Substitutions in an antibody Fv against a JAB domain-containing protein

The site on this JAB domain-containing protein posed a mixed chemical problem. Aromatic and aliphatic side chains on its strands lay among lysines and arginines, so a binder had to cover nonpolar surface while leaving flexible positive charges either paired or solvated.

Target sequence: MKIYFCENVLYSLLSYARDMHPREIFLLLRGKRFRDGFLIYEFLFPPLTTLGKGFVSFNPSMIPIDLTIIGSLHSHPSGILEPSVEDYSGMYGVIMVIIAYPYNGVDCIAVFDKDGRHVHFEVVESSKC

Starting Fv: VH: QVQLQESGPGLVKPSETLSLTCTVSGFSVSKDAWHWVRQAPGKGLEWLGVIDFLEDTDYNTPFTSRLTISVDTSKNQFSLKLSSVTAADTAVYYCARDENLYLDHWGQGTLVTVSS VL: EIVLTQSPDFQSVTPKEKVTITCRASQSVGDILHWYQQKPDQSPKLLIKHASILASGIPSRFSGSGSGTDFTLTINSLEAEDAATYYCQQNYSSPSTFGQGTKLEIK

A model of the two together, with the target as the first chain:
């Protein structure tokens, strides 16, 4: 499976995570599907439910059927680019993207499949998006 | 509104190269993926190949040695070249846009006859 | 290569009746199976995308179902304008393939 990030989306995600630090972020990712993988061209804020104490959780049943939502992204203020067991229980779509402190480039981003394997990704220029 | 239009010679001699162009309007050929499909008279649809936004191509197995699909972004076009044609290549040729793995817009088709 | 086999090859149908066309894949294609309508001397037109999602502008009498290897196109109340040849297509695996087609005629 091949993953491509639109450059403008990638930069916006890193900037947003930096602005929210140390608060964790959780987003859904829109992707255009190709036979070999996906081009991530947009992110959106998921419908969240408040569970008290200001904690919110993602509820997948609140998302309309949308072929373009292909994965999720969340941040790790700790700087750790590895998923926890809990991260997989909340996974949505075919990929999980982790971005980690200090949120300053592609080295702070990792992509994982549903089996926990690293997925290689490339950045593509905005003219292709 | 996305529109696709095939153009090219309607008659090609055996052993020569069939060359067709699809002109895209209302959308950039640099985005999505673009297919060629053909239909011999009275027969079903046959997939020929695709070119994607990275200009990577994939061809149906019988055509891998004869088929070239390319894109010209300056003219917003993509093209088909099929070398060494025979009467078996006589068909209506369609171009189509691939949006998330389905072909949502098709050209009107152009008949190409291979005749000596 | 994934072979798609449609059934029936041909059907003559009375208006207002329900029509069912099946498509069987030689191996799983997930939901990457689409349906097209082709009228004489016209290009194909997308009807159903991803097995069950109605394409834009297509009447609600058309529906699709299935996943994996067995798929169905249904026309719940046939209209005269529905006389056409119908094709399924998988684009899950290269090469992309089409079914052999199902021709519907109106009695």
């Amino acid at each position: 499976m091949k993953i491509y990030f639109c450059e403008n989306v990638l930069y916006s995600l890193l900037s947003y995570a930096r602005d929210m630090h140390p608060r964790e972020i959780f987003l859904l990712l829109r992707g255009k599907r190709f036979r070999d993988g996906f081009l991530i061209y947009e992110f959106l804020f998921p419908p969240l439910t408040t569970l008290g104490k200001g904690f919110v959780s993602f509820n997948p049943s609140m998302i309309p059927i949308d072929l373009t939502i292909i994965g999720s992204l969340h941040s790790h203020p700790s700087g750790i680019l590895e998923p926890s067991v809990e991260d997989y229980s909340g996974m949505y779509g075919v990929i999980m993207v982790i971005i980690a402190y200090p949120y300053n480039g592609v080295d702070c981003i990792a992509v994982f499949d549903k089996d926990g394997r690293h997925v290689h990704f490339e950045v593509v220029e905005s003219s292709k998006c | 509104q996305v529109q696709l239009q095939e153009s090219g010679p309607g008659l090609v001699k055996p052993s020569e190269t069939l060359s067709l162009t699809c002109t895209v309007s209302g959308f950039s050929v640099s985005k999505d993926a673009w297919h060629w499909v053909r239909q011999a008279p009275g027969k079903g649809l046959e997939w020929l190949g695709v070119i994607d936004f990275l200009e990577d191509t994939d061809y149906n197995t019988p055509f891998t040695s004869r088929l070239t699909i390319s894109v010209d972004t300056s003219k917003n076009q993509f093209s088909l070249k099929l070398s060494s044609v025979t009467a078996a290549d006589t068909a209506v040729y369609y171009c189509a846009r691939d949006e998330n793995l389905y072909l949502d817009h098709w050209g009107q088709g152009t008949l190409v006859t291979v005749s000596s | 290569e994934i072979v798609l086999t449609q059934s029936p090859d041909f059907q003559s149908v009375t208006p207002k009746e329900k029509v069912t066309i099946t498509c069987r894949a030689s191996q799983s294609v997930g939901d990457i199976l689409h349906w097209y309508q082709q009228k004489p001397d016209q290009s194909p037109k997308l009807l159903i995308k991803h097995a069950s999602i109605l394409a834009s502008g297509i009447p609600s009498r058309f529906s699709g179902s299935g996943s994996g290897t067995d798929f169905t196109l249904t026309i719940n109340s046939l209209e005269a304008e529905d006389a056409a040849t119908y094709y399924c297509q998988q684009n899950y695996s290269s090469p992309s393939t089409f079914g052999q087609g199902t021709k519907l005629e109106i009695k």

The structures and binding effects described here, however plausible, were all computed rather than measured. Numbering runs sequentially along each chain and follows no antibody scheme. Binder residues are labelled heavy or light, and the incumbent is the best design so far, on which each step was built.

Step 1. Heavy Asp32Tyr, in CDR-H1, replaced an aspartate that lay against target Lys32 and formed a salt bridge with it. The binder bearing the tyrosine was predicted to stick less well than the starting design, which remained the incumbent. The variant could not be placed reliably on the target, so loss of the charge pair was only a possible explanation in this background.

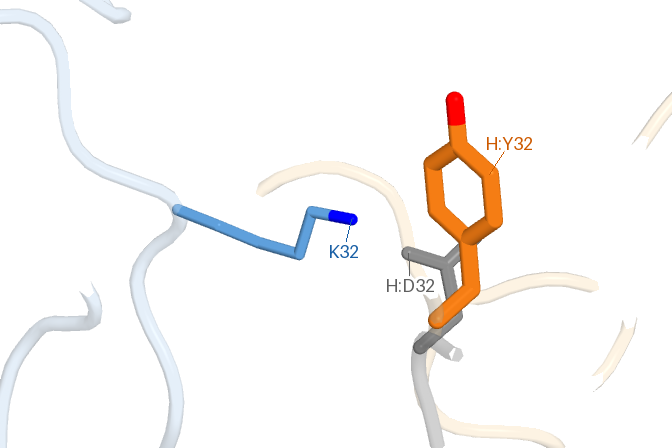
Heavy Asp32Tyr is shown beside target Lys32, with the old side chain gray, the new one orange and the target blue. Throughout, dashed lines are the polar contacts of just the one model drawn; the description keeps to bonds found in a majority of the models.

Step 2. Heavy Asp58Trp in CDR-H2, heavy Leu101Glu in CDR-H3 and light Ser94Tyr in CDR-L3 came together. The aspartate had paired with target Arg35, the serine had hydrogen-bonded to it, and the leucine had rested on target Arg33 and Phe34. The variant's predicted affinity stayed about level with the incumbent's, and it was not kept. The tryptophan lay against Arg35, the tyrosine only grazed it, and the glutamate formed a salt bridge with Arg33 but left Phe34. Arg35 also gained a salt bridge to heavy Asp56 and lost a hydrogen bond to light Asn91, so gains and losses may have cancelled.

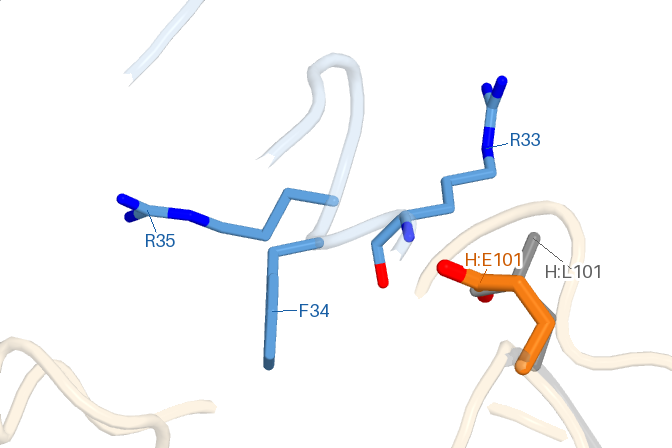
Heavy Leu101Glu is shown with target Arg33, Phe34 and Arg35.

Step 3. Heavy Lys31Gly in CDR-H1 was combined with heavy Asp58Glu and, in CDR-L3, light Asn91Gly. The lysine had touched target Cys129, while the aspartate and asparagine had both engaged target Arg35. Modelled binding improved, and the variant became the incumbent. Heavy Gly31 made a main-chain hydrogen bond to the backbone of target Lys128, the glutamate preserved the salt bridge, and light Gly91 scarcely reached Arg35. Heavy Phe53 exchanged its contact with Lys128 for one with target Val124. Glycine may have let CDR-H1 approach more closely, although no single substitution could be credited.

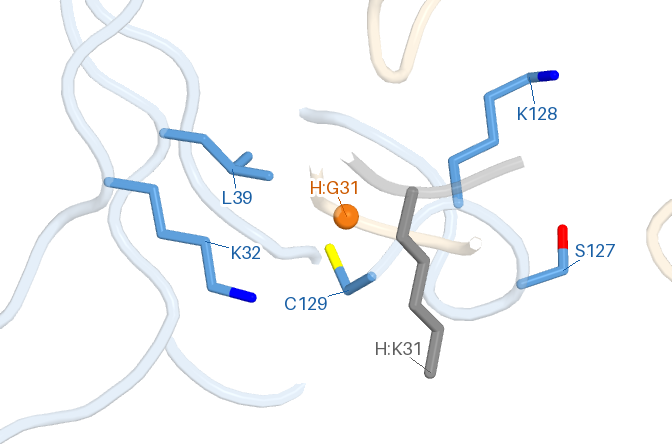
Heavy Lys31Gly is shown with target Lys32, Leu39, Ser127, Lys128 and Cys129.

Step 4. Heavy Ser30Trp in CDR-H1 accompanied light Gly91Ile and Ser93Thr. The heavy serine had hydrogen-bonded to the backbone of target Ser127, and both light residues had only brushed target Arg35. With these in place, the binder was predicted to hold the target far more loosely, and the incumbent stood. No dependable complex emerged. Tryptophan would have removed the serine hydroxyl and might have crowded the target's C-terminal end, but the light substitutions could also have contributed.

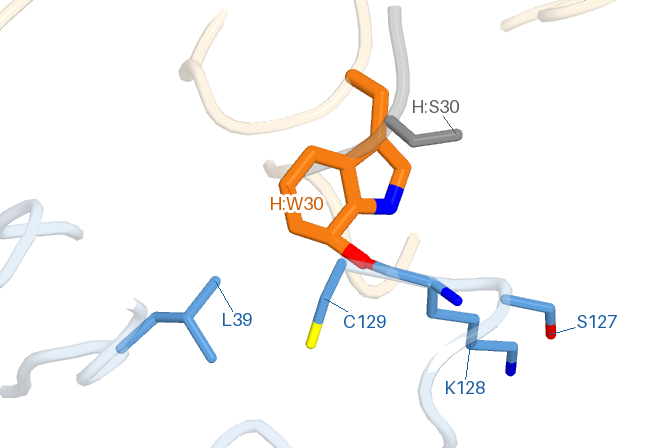
Heavy Ser30Trp is shown with target Leu39, Ser127, Lys128 and Cys129.

Step 5. Heavy Gly31Lys, heavy Asn100Asp in CDR-H3 and light Ile53Thr in CDR-L2 replaced residues that had contacted the target's Lys128 backbone, Arg33 and Leu67, respectively. The binder bearing them was expected to stick much less well than the incumbent and was dropped. Its position on the target was uncertain. Restoring the lysine may have disturbed the backbone pairing, though this step did not isolate that effect.

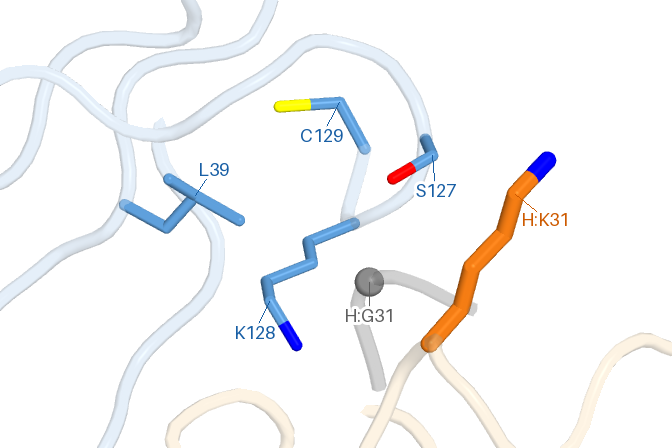
Heavy Gly31Lys is shown with target Leu39, Ser127, Lys128 and Cys129.

Step 6. Heavy Asp32Tyr was tried again, now on the step 3 design, where the aspartate still paired with target Lys32. The variant's computed affinity stayed roughly level, and the incumbent was retained. The tyrosine lay against Lys32 without a salt bridge. Contact between the ring and the lysine may have compensated here, and the contrast with step 1 suggested that the cost depended on the surrounding residues.

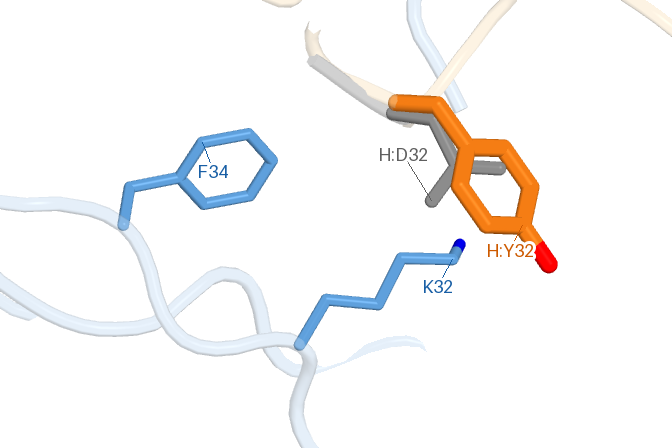
Heavy Asp32Tyr is shown with target Lys32 and Phe34.

Step 7. Heavy Asp98Glu and Asn100Asp both fell in CDR-H3, where the aspartate had grazed target Arg33 and the asparagine had rested against it. Predicted binding improved, and both were carried forward. Heavy Glu98 only skimmed target Arg33 and Phe34, and heavy Asp100 hardly met Arg33. Heavy Leu54 gained contact with target Val124, while light Lys49, His50 and Ile53 all left target Leu67. These contacts did not clearly explain the gain, although extra negative charge near a basic stretch might have helped.

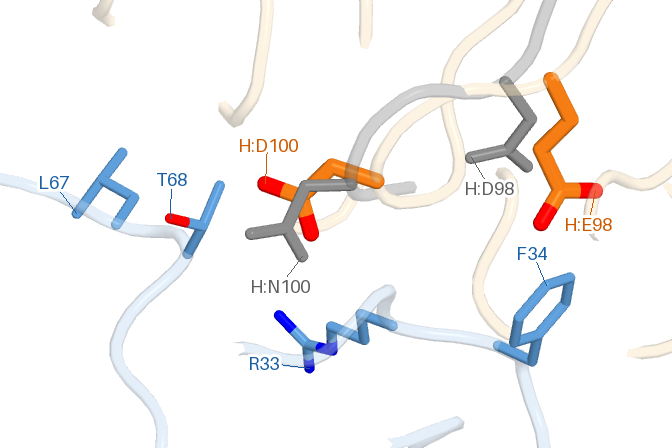
Heavy Asn100Asp and Asp98Glu are shown with target Arg33, Phe34, Leu67 and Thr68.

Step 8. Heavy Gly31Ile and Asp32Gln were joined by heavy Phe53Trp in CDR-H2. The glycine backbone had hydrogen-bonded to target Lys32 and Lys128, the aspartate had paired with Lys32, and the phenylalanine had nestled among target Tyr4, Phe34, Leu39 and Val124. Once these were made, the modelled binder held far more loosely than the incumbent and was set aside. There was no trustworthy structure to inspect, but enlarging two closely fitted residues while removing a charge plausibly spoiled the fit.

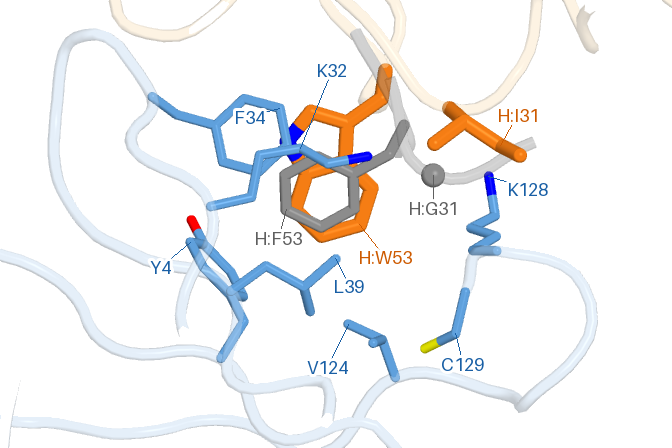
Heavy Phe53Trp and Gly31Ile are shown with target residues including Tyr4, Phe34, Leu39, Val124 and Lys128.

Step 9. Heavy Gly31Lys and Ala33Gly altered the hydrogen-bonding glycine and a CDR-H1 alanine whose methyl group had met target Phe34. The binder bearing the pair was predicted to stick less well, so the incumbent stayed. The lysine lay along target Lys128 and Cys129 without the glycine's hydrogen bonds, and heavy Gly33 made no lasting contact. Heavy Ser30 lost its bond to target Ser127, and heavy Phe53 and Leu54 left target Val124. New hydrogen bonds, from heavy Phe53 to Lys128 and heavy Asp100 to target Arg33, apparently did not repay those losses.

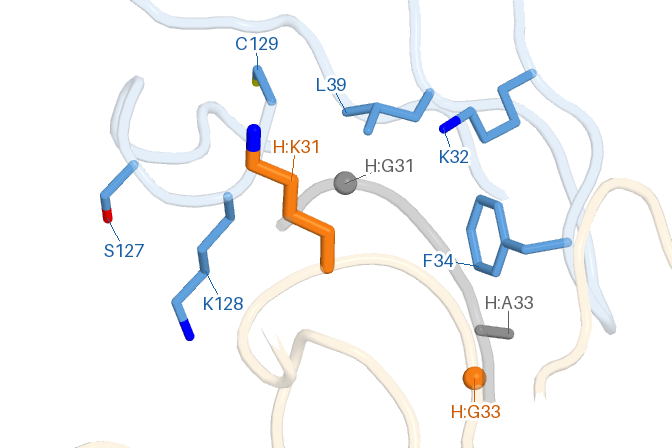
Heavy Gly31Lys and Ala33Gly are shown with target residues including Phe34, Ser127, Lys128 and Cys129.

Step 10. Heavy Gly31Lys came with heavy Leu101Gly and light Ser93Val. The glycine had bonded to target Lys32 and Lys128, the leucine had spanned target Arg33, Phe34 and Arg35, and the serine had brushed Arg35. The variant's predicted affinity sank far below the incumbent's, and it was discarded. Its binding geometry was unresolved, but stripping away the leucine's nonpolar surface may have compounded a disturbance in CDR-H1.

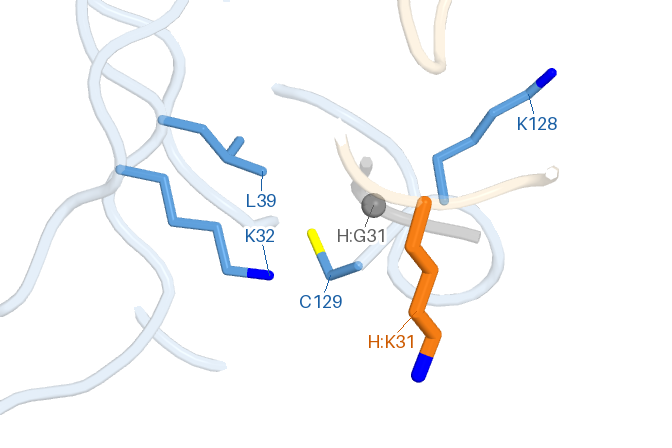
Heavy Gly31Lys is shown with target Lys32, Leu39, Lys128 and Cys129.

Step 11. Heavy Gly31Met, Asp32Tyr and Asp100Tyr replaced the same glycine, the salt-bridge partner of target Lys32 and an aspartate at the fringe of target Arg33. Computed binding suffered badly, leaving the incumbent in place. Without a reliable model of the complex, I could only infer that added bulk, the loss of two negative charges, or both, suited this basic surface poorly.

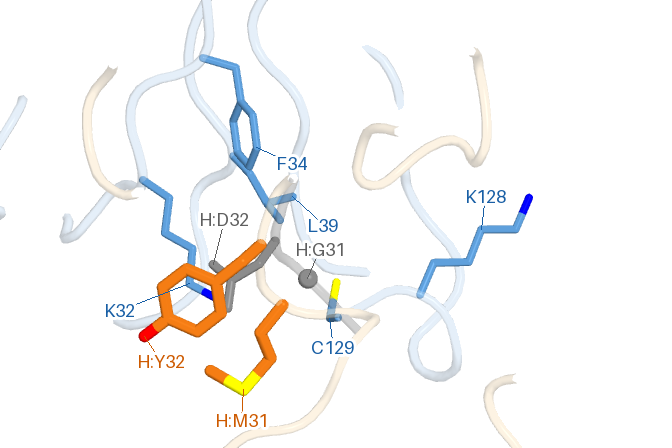
Heavy Gly31Met and Asp32Tyr are overlaid on the earlier design's pose, with target Lys32, Phe34, Leu39, Lys128 and Cys129.

Step 12. Heavy Leu54Phe changed a single CDR-H2 residue, which had lain against target Tyr4 and Val124. With phenylalanine there, the binder was predicted to hold much more loosely, and the leucine was kept. No convincing arrangement was found, but the loss belonged to this substitution alone. Since both side chains are hydrophobic, shape was the likely cause, with a larger, flat ring failing to fit where a branched chain had.

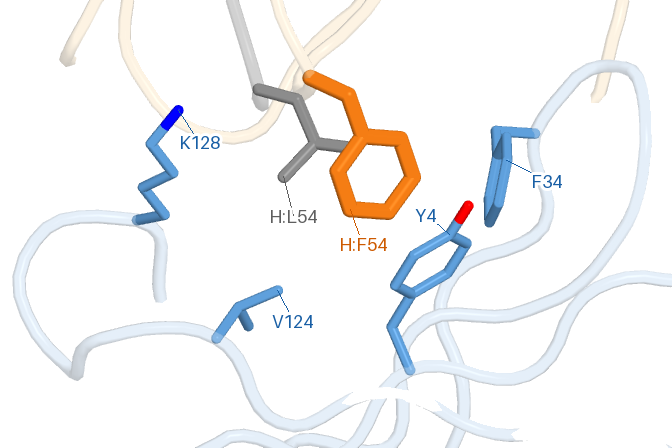
Heavy Leu54Phe is shown with target Tyr4, Phe34, Val124 and Lys128.

Step 13. Heavy Asp32Lys and light Tyr92Asp replaced the aspartate paired with target Lys32 and a CDR-L3 tyrosine that had grazed target Arg35. The binder bearing both was expected to stick less well than the incumbent and was not retained. The new lysine only skimmed target Lys32 and Phe34, and the new aspartate remained marginal to Arg35. Turning a salt bridge into a meeting of like charges was the likeliest cause, though it was not tested separately.

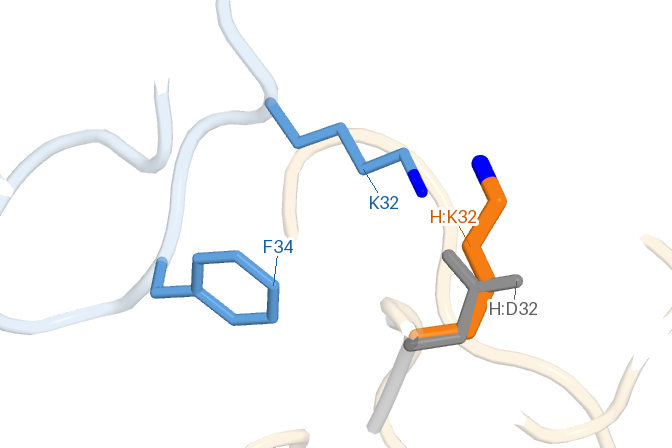
Heavy Asp32Lys is shown with target Lys32 and Phe34.

Step 14. Heavy Asp52Tyr, in CDR-H2, replaced an aspartate that had made no persistent contact with the target. The variant's predicted affinity rose above the incumbent's, and it took over. The tyrosine settled against target Phe34, which heavy Ala33, Phe53 and Leu101 already touched. Its ring probably reached nonpolar surface that the short, charged aspartate could not use, adding contact without displacing a neighbour.

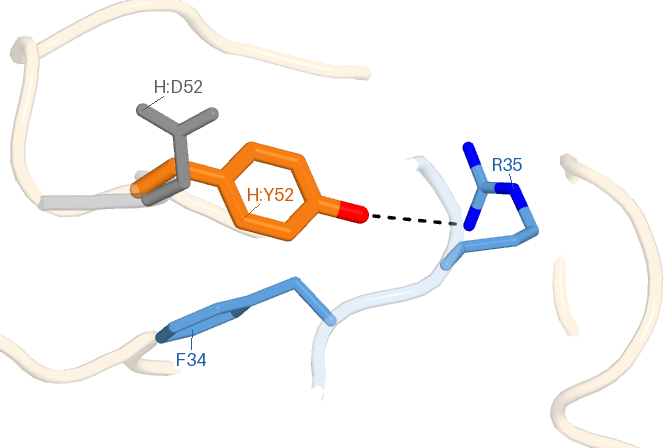
Heavy Asp52Tyr is shown with target Phe34 and Arg35.

Step 15. Heavy Ala33Val replaced the alanine resting on target Phe34. Modelled binding suffered severely, and the incumbent stood. Although larger, the valine made only slight contact with Phe34, while heavy Glu55 gained a salt bridge to target Lys128. The space probably accommodated a methyl group but not a branched side chain, and the new charge pair did not appear to compensate.

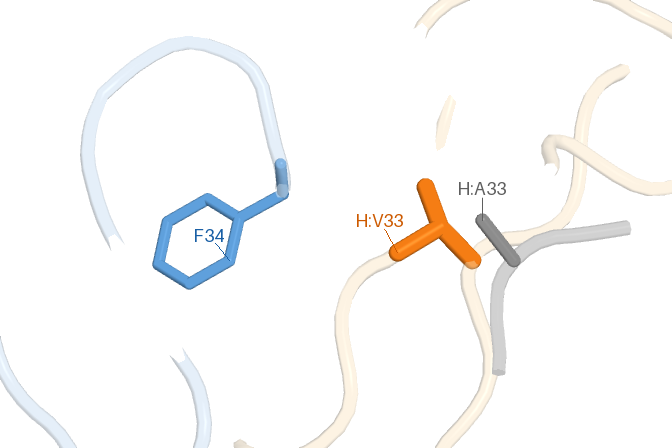
Heavy Ala33Val is shown with target Phe34.

Step 16. Heavy Ala33Val was paired with heavy Leu101Ala. Both original residues had touched target Phe34, and the leucine had also covered target Arg33 and Arg35. Once both were changed, the binder was predicted to hold far more loosely than the incumbent and was rejected. It had no well-defined placement. Shortening the leucine did not rescue the valine and may simply have removed more packing.

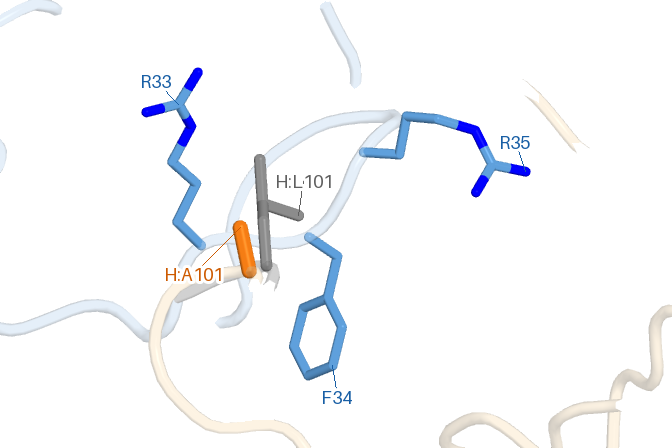
Heavy Leu101Ala is overlaid on the earlier design's pose, with target Arg33, Phe34 and Arg35.

Step 17. Heavy Ala33Ile and Glu58Trp replaced the alanine against target Phe34 and the glutamate paired with target Arg35. The binder bearing them was predicted to stick far less well, and the incumbent remained. The complex was too uncertain to interpret. I suspected the isoleucine, since valine alone had been costly there and the tryptophan had appeared in the neutral combination of step 2, but the lost salt bridge could also have mattered.

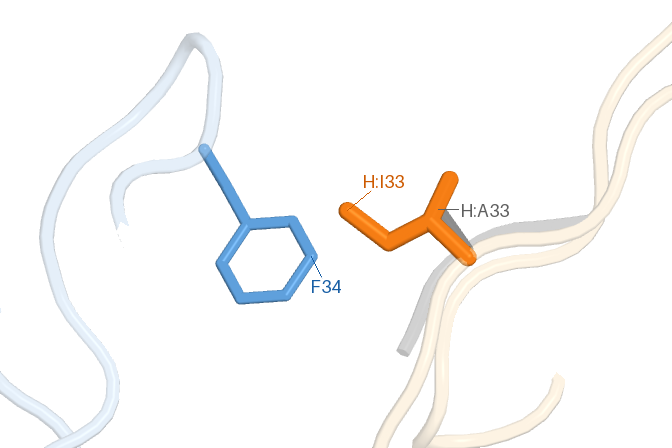
Heavy Ala33Ile is shown with target Phe34.

The best design overall was that of step 14, carrying heavy Lys31Gly, Asp52Tyr, Asp58Glu, Asp98Glu and Asn100Asp with light Asn91Gly. It was predicted to bind far better than the starting Fv, and its interface was modelled with confidence.

Final Fv: VH: QVQLQESGPGLVKPSETLSLTCTVSGFSVSGDAWHWVRQAPGKGLEWLGVIYFLEDTEYNTPFTSRLTISVDTSKNQFSLKLSSVTAADTAVYYCAREEDLYLDHWGQGTLVTVSS VL: EIVLTQSPDFQSVTPKEKVTITCRASQSVGDILHWYQQKPDQSPKLLIKHASILASGIPSRFSGSGSGTDFTLTINSLEAEDAATYYCQQGYSSPSTFGQGTKLEIK

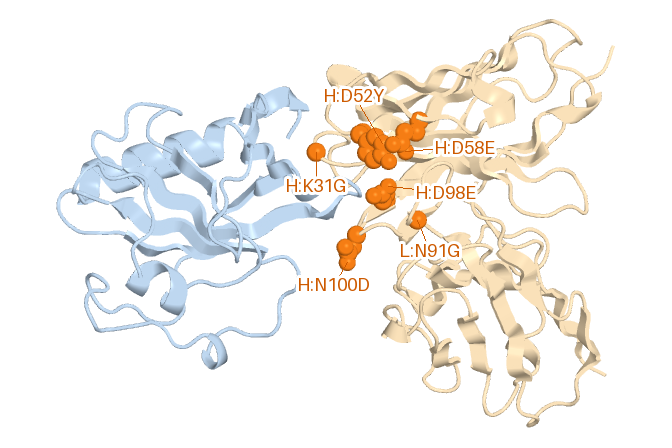
The whole final complex is shown with the target pale blue, the binder pale orange and the side chains that differ from the start as orange spheres.

The predictions favored an interface carried by the heavy chain and centred on target Phe34, enclosed by a small alanine at heavy 33, aromatic rings at heavy 52 and 53, and a leucine at heavy 101. Heavy Phe53 and Leu54 extended that nonpolar contact to target Tyr4 and Val124. Alongside it, they favored serine at heavy 30 and glycine at heavy 31, hydrogen-bonded to the backbone of target Ser127 and Lys128. Acidic residues at heavy 32 and 58 suited target Lys32 and Arg35, although aromatic replacements were tolerated in some backgrounds. The clearest things to avoid were branching at heavy 33 and a phenyl ring at heavy 54. On the weaker evidence of combined substitutions, the predictions also disfavored large side chains at heavy 30 and 31, a positive charge at heavy 32, and cutting heavy Leu101 back to alanine or glycine.